# Mutating a nanobody against a PPC domain protein

The target was a PPC domain-containing protein from the Parcubacteria group.

Target sequence: MKHLLSNPWHEIVRFDRGEEAVAALAAFVKESNIRAGWIFAIGSADMVELSYYDTKKRAYARRTFREFLEVVGVSGNISWRSGEPALHLLGSFGRTDYSTVSGHIHSLQSAATLEVFIHKIDGELTRAQDSGTGLTLLQ

Starting nanobody, numbered sequentially like the target: QVQLAESGGGLVQPGGSLRLSCSASGGIFVVYDVGWYRQAPGKQRELVASILGGWFEATNYADSVKGRFTISRDNVEKRVYLEMNNLKPEDTAVYYCNAYHAAKDYWGQGTQVTVSS

Predicted structure:
Amino acid sequence: MKHLLSNPWHEIVRFDRGEEAVAALAAFVKESNIRAGWIFAIGSADMVELSYYDTKKRAYARRTFREFLEVVGVSGNISWRSGEPALHLLGSFGRTDYSTVSGHIHSLQSAATLEVFIHKIDGELTRAQDSGTGLTLLQ
Amino acid sequence: QVQLAESGGGLVQPGGSLRLSCSASGGIFVVYDVGWYRQAPGKQRELVASILGGWFEATNYADSVKGRFTISRDNVEKRVYLEMNNLKPEDTAVYYCNAYHAAKDYWGQGTQVTVSS
Repeated sequence: MKHLLSNPWHEIVRFDRGEEAVAALAAFVKESNIRAGWIFAIGSADMVELSYYDTKKRAYARRTFREFLEVVGVSGNISWRSGEPALHLLGSFGRTDYSTVSGHIHSLQSAATLEVFIHKIDGELTRAQDSGTGLTLLQ
Repeated sequence: QVQLAESGGGLVQPGGSLRLSCSASGGIFVVYDVGWYRQAPGKQRELVASILGGWFEATNYADSVKGRFTISRDNVEKRVYLEMNNLKPEDTAVYYCNAYHAAKDYWGQGTQVTVSS
């Protein structure tokens, strides 16, 4: 992971081929003490693990895609749960046939490059488990 | 790069209980799927229980242990637990702690659980 720009409001980072972004971003957010923010990204991936919440089963379905994908967009936010960073990341990924797969991002490996823009919010956001939905909700 | 160490194995009578513990070091623990696998002599390693990492920490159990075993994780202390109740002779195996992220598995050295009269 390469830092391209850092100021009070923004962190701009780049992932190169073969680098996994979710674990690295979680580590970076913790080390930098970013307590609230937005995450946006574009680029390419060669592996992504996606999930969606099945409200009937109250469970996540997870699937791995191992293929070249255009990262059309990652949209996410930064909050904290029990002293650890909680990154909430969703994305849309274009296949070579122009079809799209989308979901909650569990892991993402850069194929050529991934450009990540973090907008820092002055303040703190926290999350807690909600017994009614089974989800970890913003407080 | 995450390192795992198990403890809490031993000899127990049928119907007894044990608590396995796994400590993790290195990496960013909250993003890892964590779990327990077991291997009896002459058998393949099998999933016992797991907890997904990241956004939603969903639990999964092998059918053979549902209602008897409970997995939990402590993200602050970087620990994984397996509470094993109503133990049966068929639960006898080496139990391995596992961590998974982005197609990479990490394993502990294992701890022996023996259920015998």

All structures and outcomes here were computed, not measured.

## Round 1: G53A + F56R

In the binder's CDR2, Gly53 grazed the target's Arg62 and His106, while Phe56 lay against Tyr60 and Leu135. Predicted binding was weaker. Both replacements kept the same neighbours, so the likeliest cost was putting charged arginine on a largely nonpolar patch.

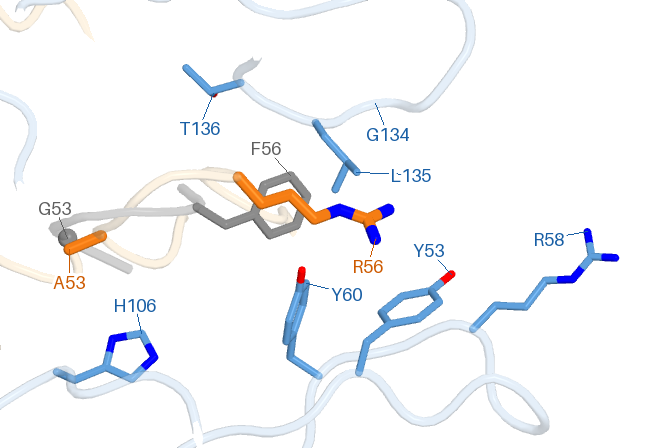
G53A + F56R near target Tyr60, His106 and Leu135, with old side chains gray, new ones orange and target residues blue. Only one of the repeated predictions is pictured each time, with dashes for its possible hydrogen bonds; the description keeps to bonds found in a majority of the models.

## Round 2: G53D + A103T

Binder Gly53 and CDR3 Ala103 were both marginal, the latter just reaching target Arg66. Predicted binding was essentially unchanged, and neither mutation was kept. Asp53 formed a salt bridge with Arg62 and a hydrogen bond with His106, and Thr103 bonded to Arg66. Such bonds may only repay the cost of displacing water.

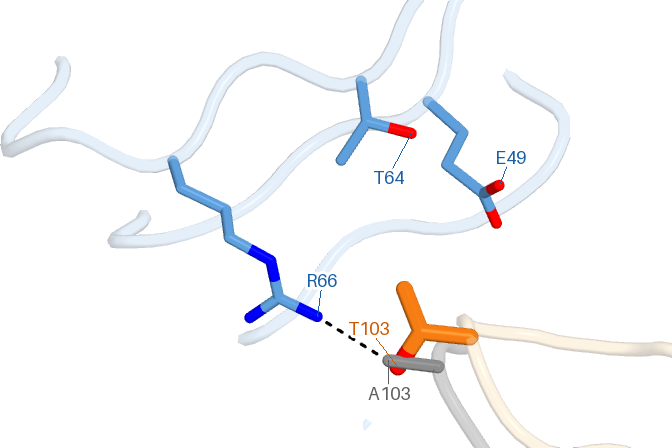
A103T near target Glu49, Thr64 and Arg66.

## Round 3: W55Y + A103G

Binder Trp55 rested on the target's Tyr60, His88, His104 and Arg127, while Ala103 contributed little. Predicted binding strengthened, making this the new baseline. Tyr55 retained all but Tyr60, hydrogen-bonded to the Thr136 backbone, and used its own backbone to bond with Arg81. A smaller ring with a polar tip probably suited the site, though Gly103 may have helped.

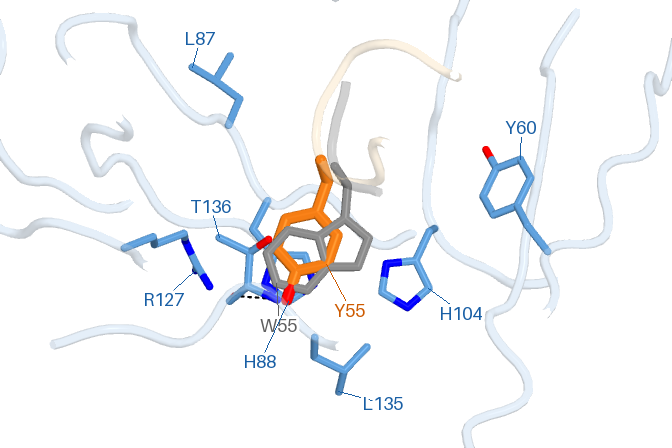
W55Y among target His88, His104, Arg127 and Thr136.

## Round 4: Y55F + H101N

Binder Tyr55 reached the target's Thr136 backbone, and CDR3 His101 bonded to Glu20 while touching Val22 and Ser107. The pair greatly weakened predicted binding. Phe55, lacking a hydroxyl, lost Thr136 and His104, and Asn101 made only glancing contact. Either loss could have been responsible.

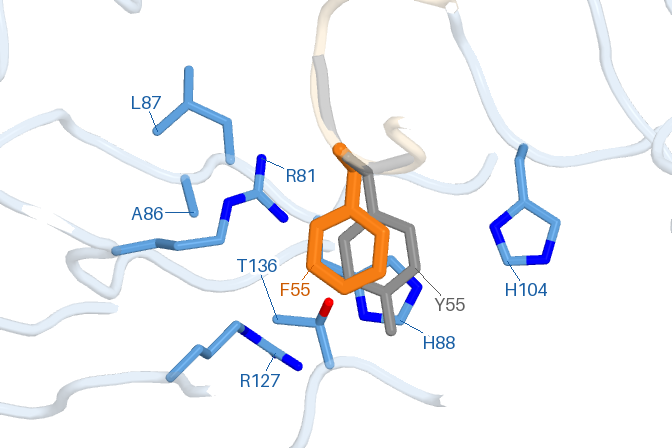
Y55F near target His88, Arg127 and Thr136.

## Round 5: V30E + G54E

The binder's CDR1 Val30 leaned on target Glu84, and the Gly54 backbone bonded to Arg81. Predicted binding was much weaker. Glu54 gave up Arg81 but gained a salt bridge with Arg62 and hydrogen bonds with Ser51, Tyr60 and His106. Repulsion between Glu30 and Glu84, or the cost of burying Glu54, may have outweighed these.

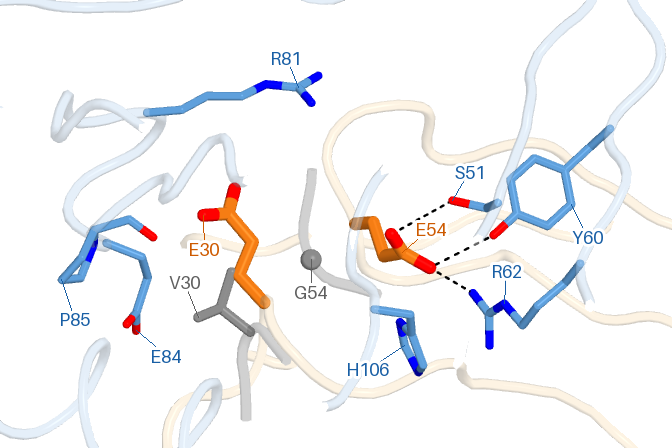
G54E + V30E near target Arg62, Arg81, Glu84 and His106.

## Round 6: I28N + G54D + Y55F + A102S

Binder Ile28 covered the target's helical Ala23, Ala26 and Ala27. Gly54 and Tyr55 bonded to Arg81, and Ala102 touched Glu20. Much weaker predicted binding followed. Asn28 traded nonpolar packing for a bond to the Ala23 backbone, Phe55 again lost Thr136, and Ser102 sat loosely. Asp54 kept its backbone bond, suggesting that the cost lay in lost contacts elsewhere.

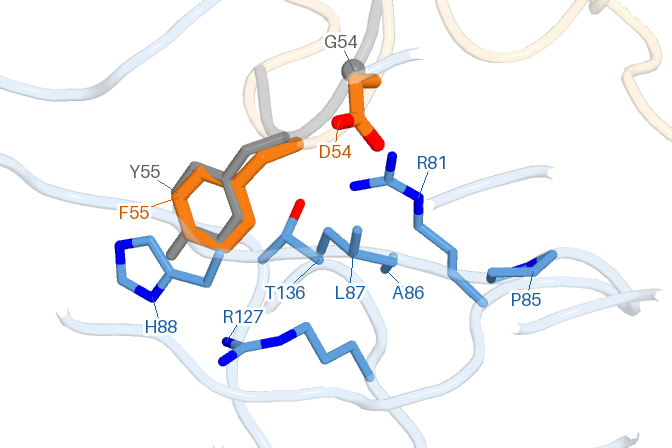
Y55F + G54D near target Arg81, His88 and Arg127.

## Round 7: Y55K + E57T + A58L + Y100F

Binder Tyr55 lay against target His88 and Arg127, Glu57 paired with Arg81, Ala58 touched Tyr60, and Tyr100 bonded to Glu49. Predicted binding was far weaker. No reliable pose emerged, so contacts could not explain the result, although a ring, an acid and a bonding hydroxyl had been removed together.

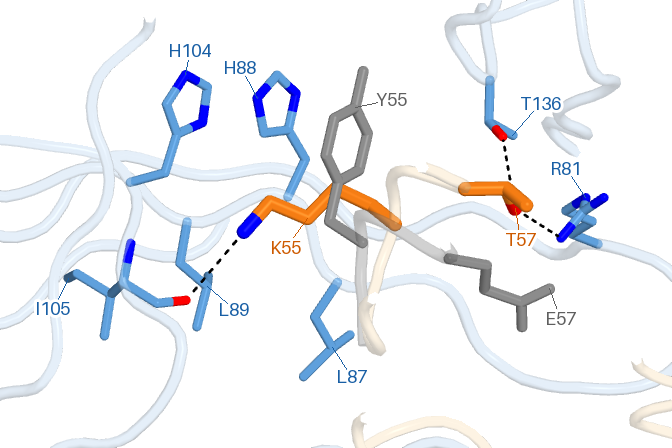
Y55K + E57T near target Arg81, His88 and His104.

## Round 8: H101Y + G103R

Binder His101 bonded to target Glu20, and Gly103 skirted Glu49 and Arg66. This combination weakened predicted binding. Tyr101 kept Glu20 and added bonds to the Ala23 and His106 backbones, but Arg103 brought positive charge against Arg66. That repulsion, along with lost CDR1 packing, plausibly cancelled any benefit.

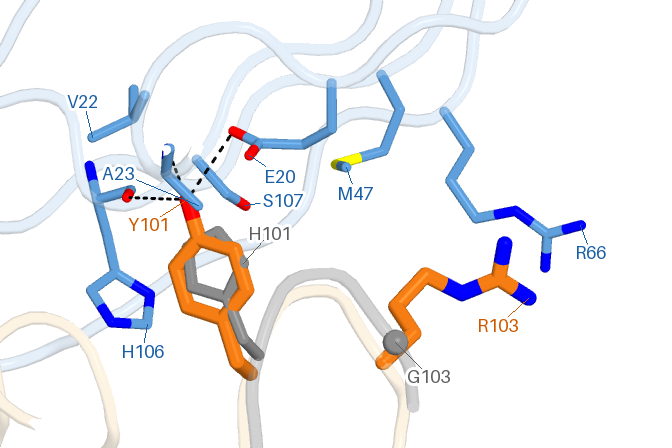
H101Y + G103R near target Glu20, Ala23, Arg66 and His106.

## Round 9: L52A + F56L

Binder Leu52 and Phe56 both contacted target Tyr60, with Phe56 also reaching His104. Predicted binding held roughly level, and the baseline stayed. Ala52 withdrew from Tyr60, while Leu56 kept it but lost His104. Smaller nonpolar side chains therefore seemed tolerable at both positions.

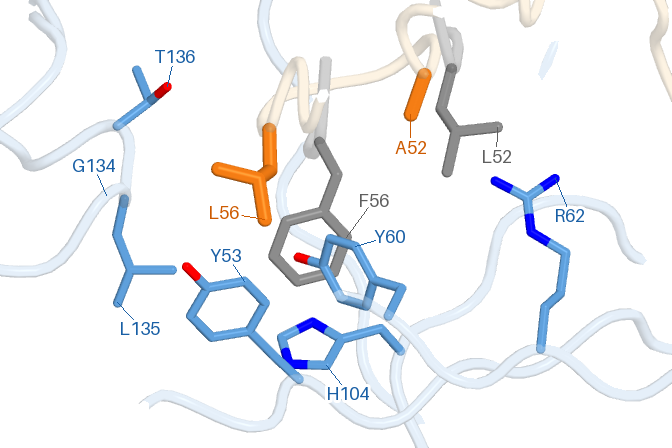
F56L + L52A near target Tyr60, Arg62 and His104.

## Round 10: V30T + A102F

Binder Val30 touched target Glu84, and Ala102 nestled against Glu20. Predicted binding became far weaker, and the complex could not be placed with confidence. Phenylalanine may have been too large for position 102, but no dependable contacts were available to check this.

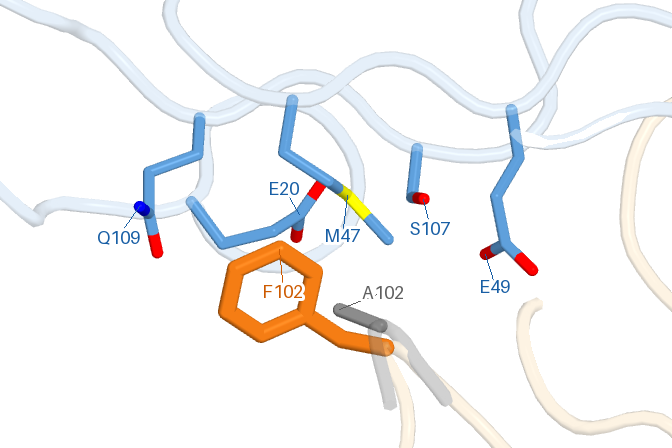
A102F near target Glu20, Met47 and Glu49.

## Round 11: I28Y + D105N

Binder Ile28 sat on the target's helical alanines, whereas Asp105 had no lasting contact. Stronger predicted binding made this the baseline. Tyr28 covered Ala26, Ala27 and Lys30 and hydrogen-bonded to Glu84, apparently linking the helix to a separate segment. Asn105 stayed clear of the target, although removing a charge could have helped indirectly.

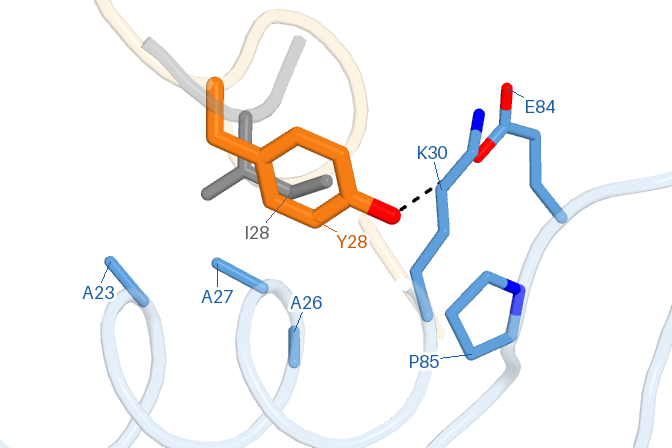
I28Y near target Ala26, Ala27, Lys30 and Glu84.

## Round 12: Y55T + A58F

The ring of binder Tyr55 contacted target His88 and Arg127, and Ala58 met Tyr60. Predicted binding was weaker. Thr55 bonded to the Leu87 backbone and Thr136 but left His88, while Phe58 spread over Tyr53, Arg58, Tyr60 and Leu135. The added packing apparently could not replace the ring at 55 or Gly54's lost bond to Arg81.

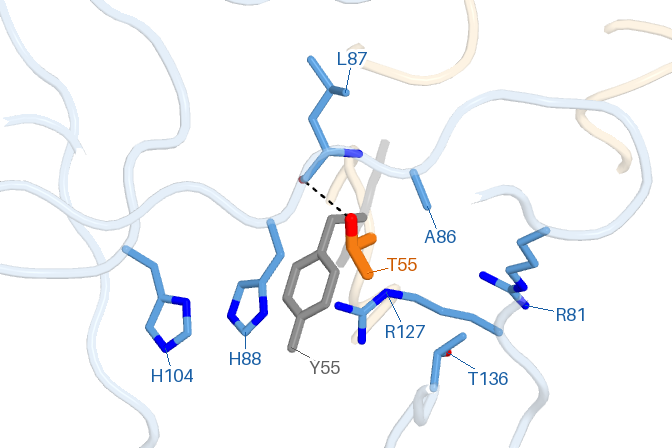
Y55T near target Ala86, Leu87, Arg127 and Thr136.

## Round 13: Y28S + Y100H

Binder Tyr28 and Tyr100 bonded to target Glu84 and Glu49, respectively. Replacing both left predicted binding much weaker. Ser28 reached only Ala23, and His100 hardly met Glu49. The shorter side chains probably could not span the distance to these acids.

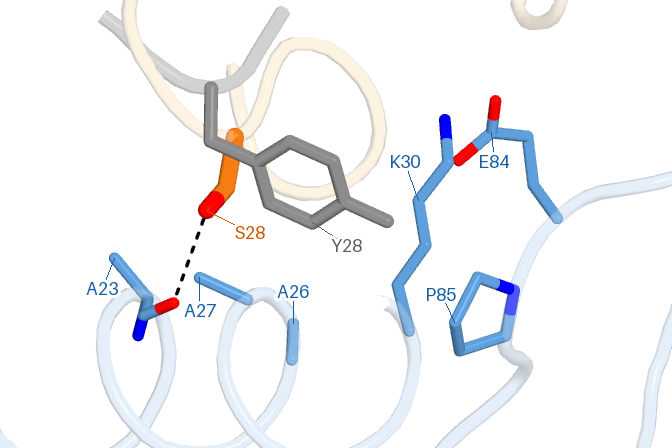
Y28S near target Ala23, Lys30 and Glu84.

## Round 14: V30G + Y32F + G54S + E57Y

Binder Val30 touched target Glu84, Tyr32 had no persistent partner, and Gly54 and Glu57 both engaged Arg81. Predicted binding grew stronger, and all these mutations entered the baseline. Ser54 bonded to the Pro85 backbone, and Tyr57 packed against Arg81 in place of the salt bridge. Gly30 may have made room at Glu84, where Tyr28 and framework Asn75 now packed, while Phe32 remained uninvolved. No mutation could be credited alone.

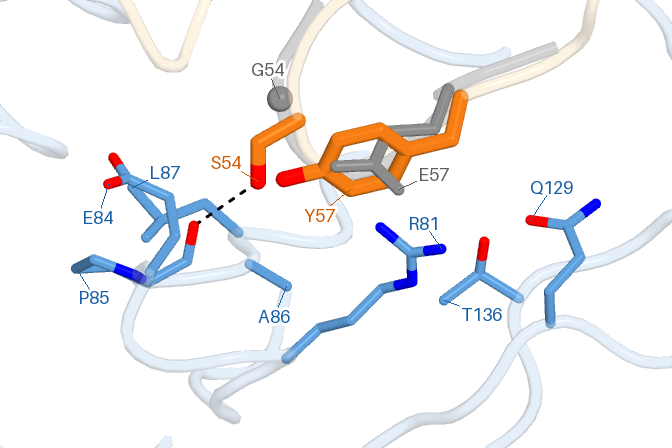
E57Y + G54S near target Arg81, Glu84 and Pro85.

## Round 15: G30S + L52R

Binder Gly30 brushed target Glu84, and Leu52 rested on Tyr60. The result was far weaker predicted binding. Arg52 left Tyr60 for His106 and came close to Arg62, a likely source of repulsion. Ser30 contacted Glu84, while Tyr28 lost its packing there.

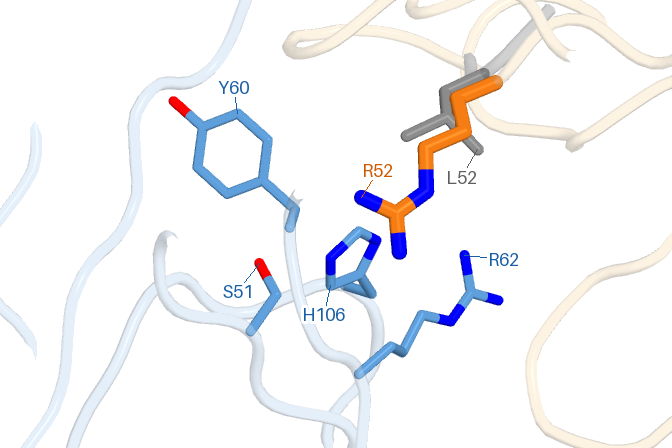
L52R near target Tyr60, Arg62 and His106.

## Round 16: D33E + G103F

The binder's CDR1 Asp33 formed a salt bridge with target Arg62, and Gly103 lay just within reach of Glu49 and Arg66. Predicted binding weakened. Glu33 preserved the bridge, and Phe103 contacted Met47, Glu49, Thr64 and Arg66. However, Ala102 lost its backbone bond to Glu49, suggesting that the bulky ring disturbed CDR3.

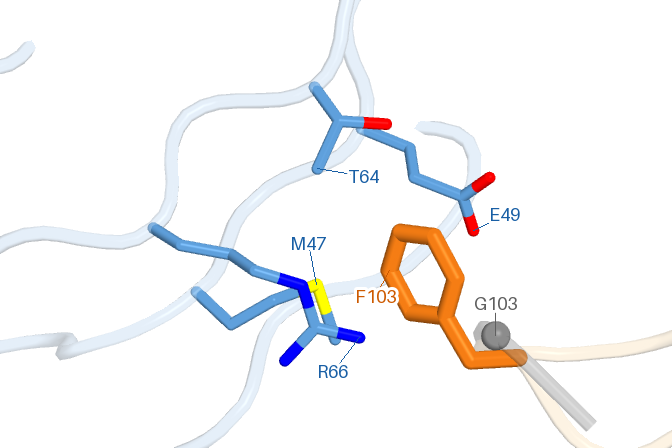
G103F near target Met47, Glu49, Thr64 and Arg66.

## Round 17: Y55W + H101P

Binder Tyr55 now bonded to target His88 and packed beside Ala86, Leu87 and Arg127, while His101 held Glu20. Predicted binding was much weaker, with no trustworthy pose. Tryptophan had been accommodated in the starting design, so proline, which constrains the backbone and cannot donate a hydrogen bond, was the likelier cause.

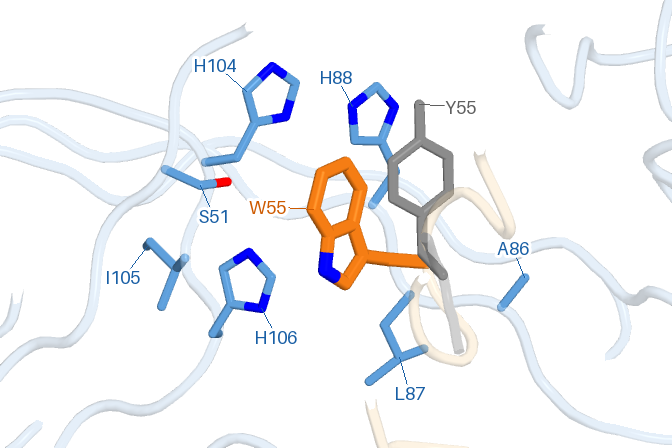
Y55W near target Ala86, Leu87, His88 and His104.

## The resulting nanobody

The round 14 design was the best overall, with a confidently modelled interface and much stronger predicted binding than the start. It carried I28Y + V30G + Y32F + G54S + W55Y + E57Y + A103G + D105N.

Final sequence: QVQLAESGGGLVQPGGSLRLSCSASGGYFGVFDVGWYRQAPGKQRELVASILGSYFYATNYADSVKGRFTISRDNVEKRVYLEMNNLKPEDTAVYYCNAYHAGKNYWGQGTQVTVSS

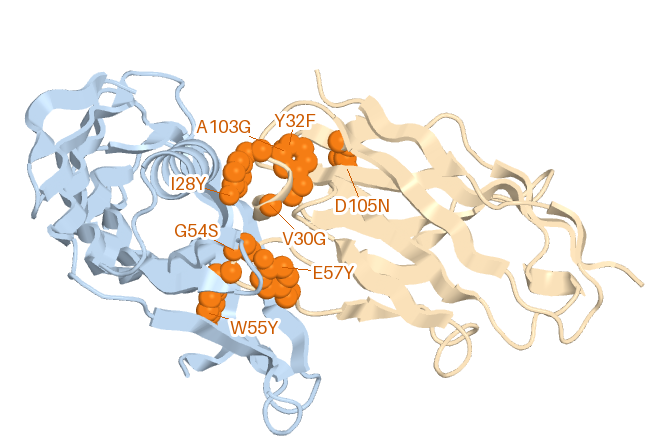
The final complex, with the target pale blue, the binder pale orange and side chains differing from the start as orange spheres.

## What the target wants

The predictions favored aromatic side chains with polar groups at the main anchors, although mutations were always tested in combination. Binder Tyr28 spanned the target helix and Glu84, Tyr55 sat by His88 and Arg127, Tyr100 held Glu49, and His101 held Glu20.

Around these, they favored nonpolar residues at binder positions 52 and 56 beside target Tyr60, with Ser54 at Pro85 and Tyr57 on Arg81. Asp33 supplied a salt bridge to Arg62 throughout the baselines. Small residues appeared to suit positions 30, 102 and 103.

Designs fared worse in prediction with arginine at 52, 56 or 103, acids at 30 or 54, bulk at 102 or 103, or shortened anchors. Extra hydrogen bonds and salt bridges did not by themselves ensure stronger predicted binding.